Scientist: The starting design is a nanobody against the bacterial copper protein azurin.
Target: MHLQPSRKTLTHAATGVLLMLMSLSAMAACEVQISAPDGLSFDLKELSVERSCGTVKLTFTHTGKLAKNIMGHNWVLSKAADLTGIATDGQKAGLDNDYVKPGDTRVLAFTKIIGGGESTSINFSLEGLRESEYTYFCSFPGHWAIMKGLLKIN
Starting design: QVQLVESGGGLVQAGGSLRLSCAASGLTGFRYLMGWFRQAPGKEREFVAAISWTGFTAYADSVKGRFTISRDNSKNTQYLQMNSLKPEDTAVYYCAAKNLLSGSSGDWFDYWGQGTQVTVSS

Structure prediction before any mutation:
Amino acid sequence: MHLQPSRKTLTHAATGVLLMLMSLSAMAACEVQISAPDGLSFDLKELSVERSCGTVKLTFTHTGKLAKNIMGHNWVLSKAADLTGIATDGQKAGLDNDYVKPGDTRVLAFTKIIGGGESTSINFSLEGLRESEYTYFCSFPGHWAIMKGLLKIN
Amino acid sequence: QVQLVESGGGLVQAGGSLRLSCAASGLTGFRYLMGWFRQAPGKEREFVAAISWTGFTAYADSVKGRFTISRDNSKNTQYLQMNSLKPEDTAVYYCAAKNLLSGSSGDWFDYWGQGTQVTVSS
Repeated sequence: MHLQPSRKTLTHAATGVLLMLMSLSAMAACEVQISAPDGLSFDLKELSVERSCGTVKLTFTHTGKLAKNIMGHNWVLSKAADLTGIATDGQKAGLDNDYVKPGDTRVLAFTKIIGGGESTSINFSLEGLRESEYTYFCSFPGHWAIMKGLLKIN
Repeated sequence: QVQLVESGGGLVQAGGSLRLSCAASGLTGFRYLMGWFRQAPGKEREFVAAISWTGFTAYADSVKGRFTISRDNSKNTQYLQMNSLKPEDTAVYYCAAKNLLSGSSGDWFDYWGQGTQVTVSS
């Protein structure tokens, strides 16, 4: 009764390895990275994701050296029209709340504030994001007017 | 082309006060983070305080409540009011500026002054 398990196992293993390789490639395609230095810029002014991803993993890295209380950065996703309101309310919320007002329903996703040499990751759902374009920005006081970009959902 | 010149350092008794000034020249535009760092003998340079072009301020925990940073944009000058000075505040104090529009990976501040000595005797 042991005659075919090795061939079927090898066939399923080969199929499984191919599917695992395809899954790793698909997860890499649904994983995006973005960074910011000791300055008012993201390294990318545009991110593109496929709607078929369903959920996106965003990894944000601070490539500078300055501490988060003086050069903190985050990644905040919203509709473009909501950016200014989120940022001004976030300034009042303070660093302990990552400069994001707790419970702000205009915020579609956000990372914590990080300082130089730090990295953080979030997962966010594309479900309910019906537009093809959204804005990301840093909500740290004085950053948000300049430090922004576009998330395109294809 | 950018020059930062500190002044106001000196010898002071513990519990005393000093006001440091940093006059900047050659800064193009207005989006600079201005700051103070200090270095005691045998130690690494450490952050003290910073002020953004919008007036946002940040302080090291060791000086919070005792030091106040301010800036006069019309004179391109920043100030550090140092109150309740302690012997451990003894250091060379450096003015620094960071162009917020041209940051790069791994950089500290872009421009540095020559430093001014602050000595706090016990």
How does it sit?

Colleague: All structures and effects here are predictions, with no binding measurements behind them. Numbering runs sequentially along each chain, without an antibody scheme. In CDR3, L100 lies against target L40, their backbones hydrogen bonded, while K98 meets target D38 and W108 target K65. CDR2's F56 rests on target Y99, F140 and P141, and CDR1's R31 on target I146.

Scientist: What do T54L and Y59D do together in CDR2?

Colleague: T54 grazes target G142, and Y59's backbone hydrogen bonds to target N69. Predicted affinity rises, making this the parent sequence, the one the next design builds on and is compared with. L54 brushes target P141 and G142, while D59 makes no lasting contact. Binder L33 gains target L66 and I70, and W53 gains G142, though F47, K98 and F109 lose contacts. Repacking may explain it, but neither substitution can be credited alone.

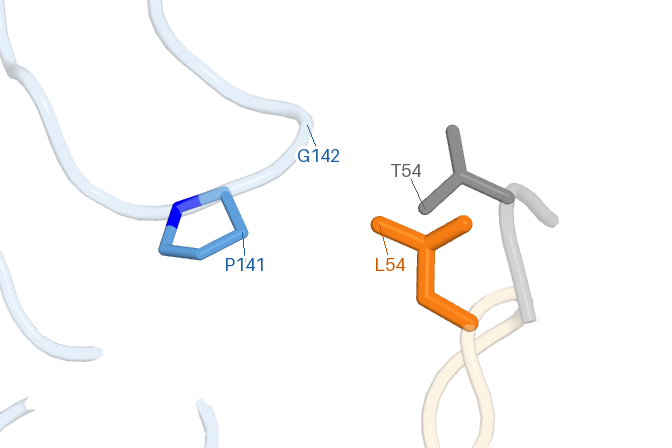
T54L beside target P141 and G142, with the old side chain gray, the new one orange and target residues blue. Here and below, any dashes link polar atoms that lie close in one sampled model; the text goes by what most predictions agree on, which may be fewer bonds.

Scientist: And T57G with L100Q?

Colleague: T57's backbone bonds to target N69, and L100 touches target L40 and M71. Predicted affinity falls sharply. Q100 keeps L40 and the backbone bond but loses M71, and G57 lets go of N69. A polar amide on a greasy patch and a floppier CDR2 could both contribute.

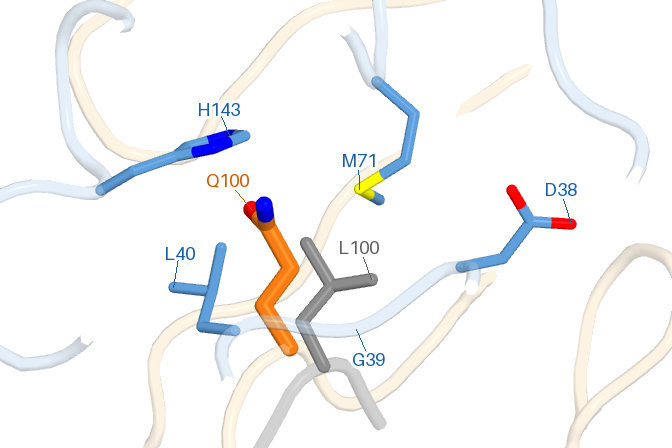
L100Q with target D38, G39, L40, M71 and H143.

Scientist: What about S104V in CDR3?

Colleague: S104 only skims target P37 and D38. This design is expected to be a stronger binder and becomes the parent sequence. V104 has no persistent target contact, so the contacts don't explain the gain.

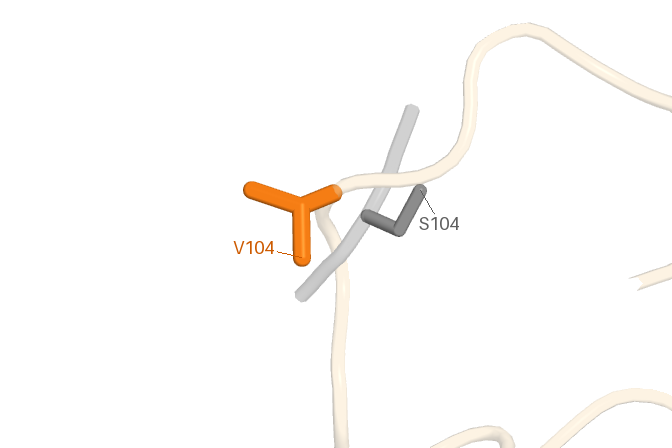
S104V, with no target residue near enough to draw.

Scientist: Suppose L33F comes with W108F?

Colleague: L33 sits against target L66 and I70, and W108 against target K65. Predicted affinity is far lower, and the binder has no reliable placement. A ring at 33 may crowd the interface, or the smaller ring at 108 may cover too little.

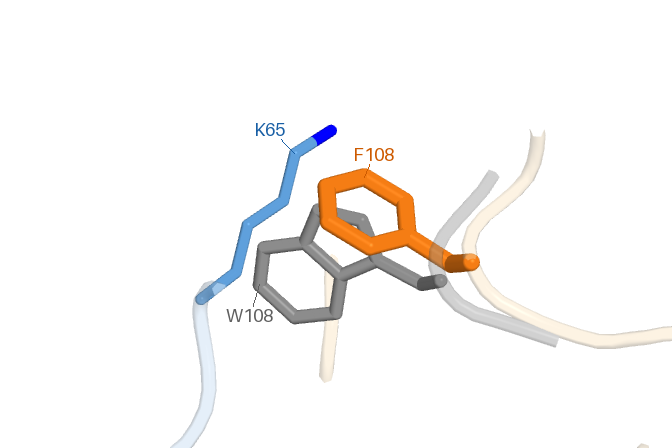
W108F laid onto the parent's pose, beside target K65.

Scientist: How does A58R fare?

Colleague: A58 touches target I70. The design is expected to be a much weaker binder. R58 keeps I70 and also reaches target A67, but a long, charged side chain probably fits poorly against this nonpolar surface.

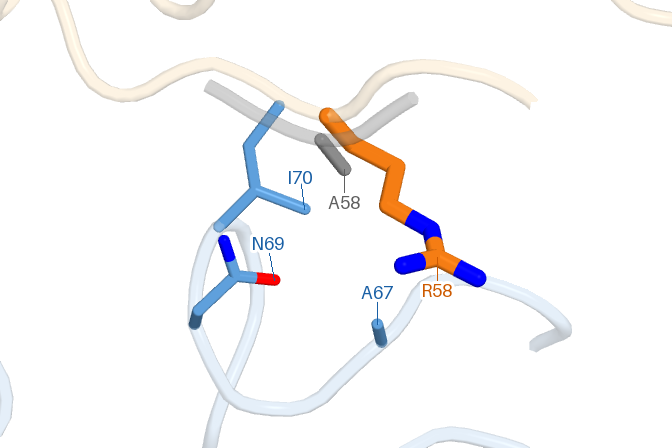
A58R with target A67, N69 and I70.

Scientist: And L100R?

Colleague: The leucine lies on target L40 and M71, and its backbone pairs with L40. Predicted affinity falls steeply, with no trustworthy pose. Arginine would likely bury a charge among hydrophobic side chains, at the cost of its surrounding water.

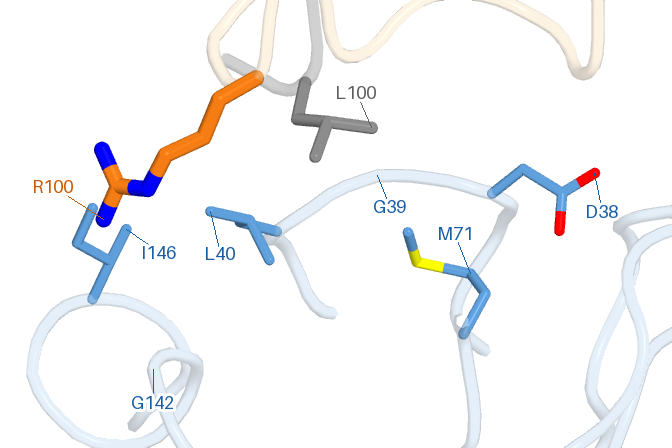
L100R laid onto the parent's pose, with target D38, G39, L40, M71, G142 and I146.

Scientist: What happens with F56D?

Colleague: F56 now nestles among target I70, F140 and P141. Predicted affinity is much lower, and the docking becomes uncertain. A short, charged aspartate presumably cannot replace the ring's broad nonpolar face.

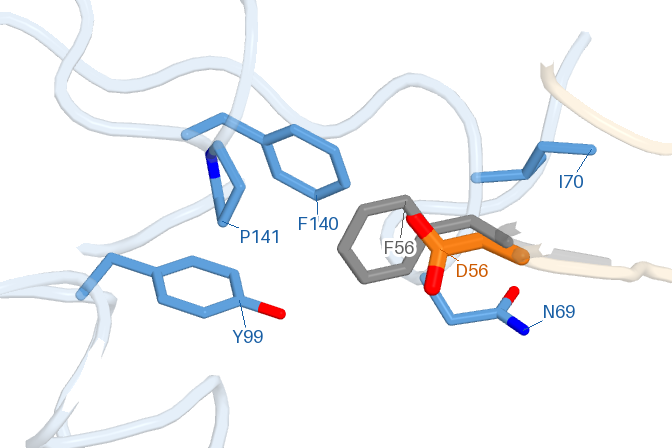
F56D with target N69, I70, Y99, F140 and P141.

Scientist: What does L100F do?

Colleague: It replaces the leucine on target L40 and M71 with another hydrophobic residue. A far weaker binder is expected, without a dependable pose. Shape seems to matter too, and a rigid ring may not fit where leucine does.

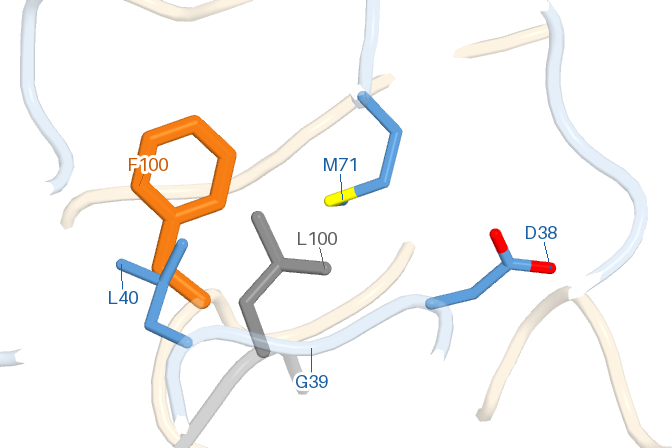
L100F with target D38, G39, L40 and M71.

Scientist: And R31Y together with L100Y?

Colleague: R31 lies along target L40 and I146, and L100 on L40 and M71. Predicted affinity drops a long way. Y100 keeps leucine's contacts, but the pose shifts and Y31 has no stable partner. Binder W53 loses target L40 and G142, and F56 loses I70, although K98 regains a bond to D38's backbone. The ring at 100 may be pushing the binder aside.

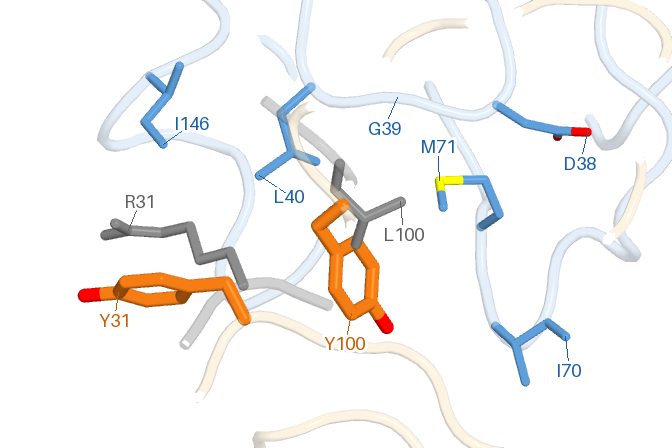
L100Y and R31Y with target D38, G39, L40, I70, M71 and I146.

Scientist: What about L54R with L100Y?

Colleague: L54 just brushes target P141 and G142, while L100 holds L40 and M71. Predicted affinity is far lower, and no convincing pose emerges. That fits a poor tolerance for rings at 100, though the arginine may contribute.

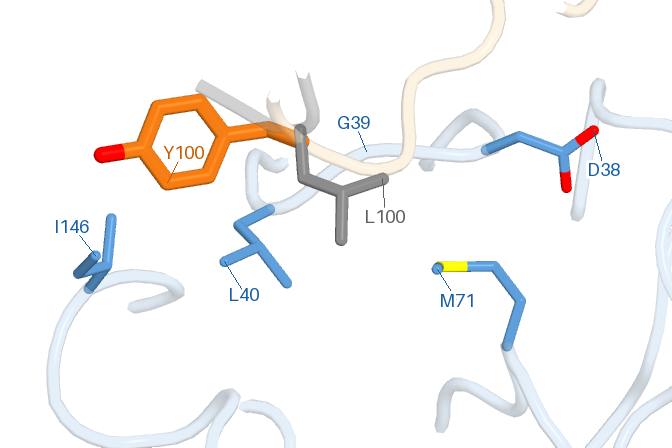
L100Y laid onto the parent's pose, with target D38, G39, L40, M71 and I146.

Scientist: And R31Y alone?

Colleague: The arginine rests on target L40 and I146. Predicted affinity rises, and this becomes the parent sequence. Y31 keeps both partners, and binder W108 gains a hydrogen bond to target D38. An uncharged ring probably suits these aliphatic residues better. This also points to L100Y as the liability when the two are combined.

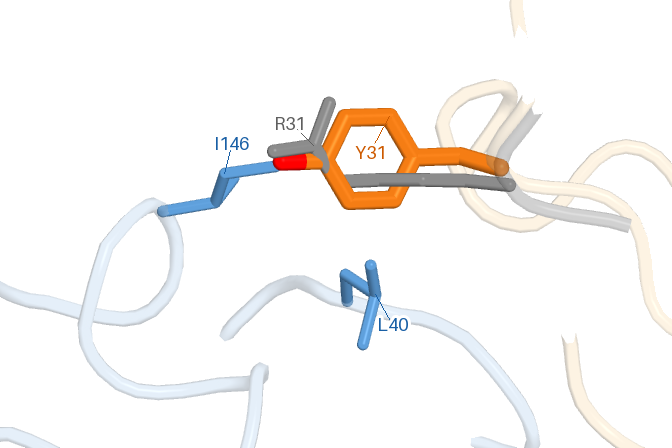
R31Y with target L40 and I146.

Scientist: How about F56I with L100V?

Colleague: F56 covers target I70, F140 and P141, and L100 now touches target G39 as well as L40 and M71. The design is expected to be a weaker binder. I56 retains only P141, and V100 loses G39 but keeps the backbone bond. The hydrogen bonds from binder T57 and W108 go too, though K98 gains one. Both replacements probably fill less space, but their effects can't be separated.

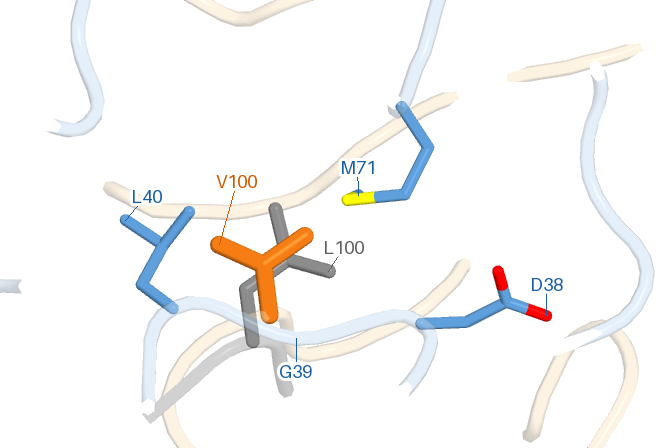
L100V with target D38, G39, L40 and M71.

Scientist: What does Y31V do?

Colleague: Y31 spans target L40 and I146. Predicted affinity falls. V31 merely grazes L40, binder L100 loses target G39, and W108 loses its bond to D38. Both arginine and tyrosine reach I146, so valine is probably too short.

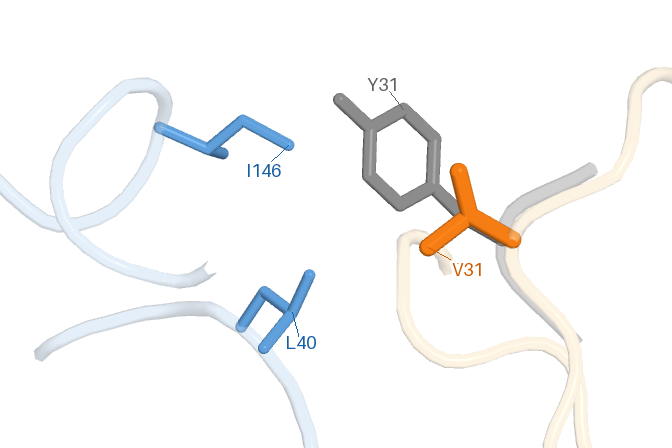
Y31V with target L40 and I146.

Scientist: And G103S in CDR3?

Colleague: G103 has no lasting target contact. Predicted affinity is essentially unchanged, and the parent sequence stays. S103 makes no lasting contact either, so the added side chain likely has little to do.

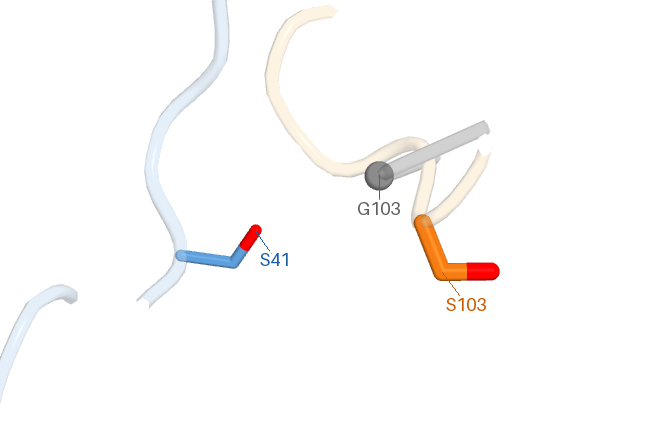
G103S near target S41.

Scientist: What happens with L33V?

Colleague: L33 touches target L66 and I70. Predicted affinity is higher, and the substitution joins the parent sequence. V33 keeps only L66, and binder L101 loses target I146, so lost contacts accompany a gain they don't explain. Perhaps the smaller side chain eases crowding, which would fit the design containing F33.

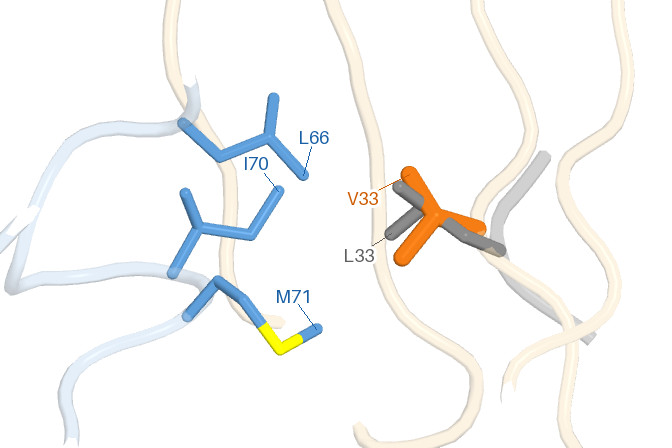
L33V with target L66, I70 and M71.

Scientist: And L54V with T57S?

Colleague: L54 skims target P141 and G142, and T57's backbone bonds to target N69. A much weaker binder is expected. V54 and S57 preserve those contacts, but binder W108 loses target L66 and its bond to D38, while F109 picks up L66. The cost may be indirect, and it can't be assigned to either substitution.

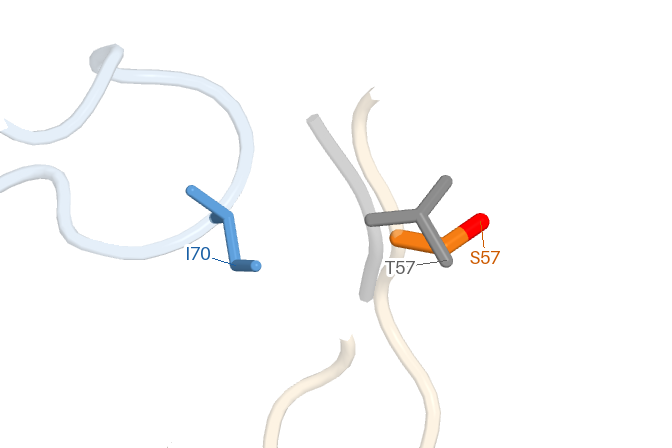
T57S beside target I70.

Scientist: Which design is best overall?

Colleague: The one carrying R31Y, L33V, T54L, Y59D and S104V. Its predicted affinity is far higher than the starting design's, and its interface is modelled with confidence.
Final design: QVQLVESGGGLVQAGGSLRLSCAASGLTGFYYVMGWFRQAPGKEREFVAAISWLGFTADADSVKGRFTISRDNSKNTQYLQMNSLKPEDTAVYYCAAKNLLSGVSGDWFDYWGQGTQVTVSS

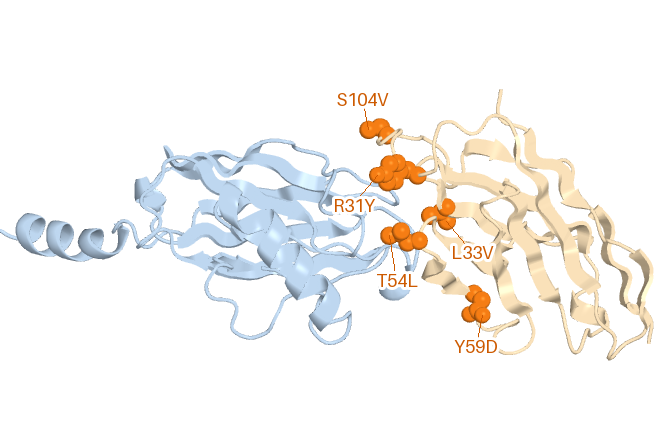
The final complex, with target pale blue, binder pale orange and side chains changed from the start as orange spheres.

Scientist: So what does this target want from a binder?

Colleague: The predictions favor well-fitted nonpolar side chains, supported by hydrogen bonds. Target L40 is central: binder L100 pairs with its backbone and covers G39, L40 and M71, with W53 and L101 also touching L40. Position 31 favors tyrosine, reaching target L40 and I146, and 56 favors phenylalanine, across I70, F140 and P141. Small residues suit 33 and 58, with valine against target L66 and alanine against I70. Binder T57 bonds to target N69, and W108 bonds to D38 while lying on K65 and L66.

The predictions argue against arginine or a ring at 100, aspartate at 56, arginine at 58 and a side chain as short as valine at 31. Trimming 54 and 57 together is also disfavored, even though their own contacts survive.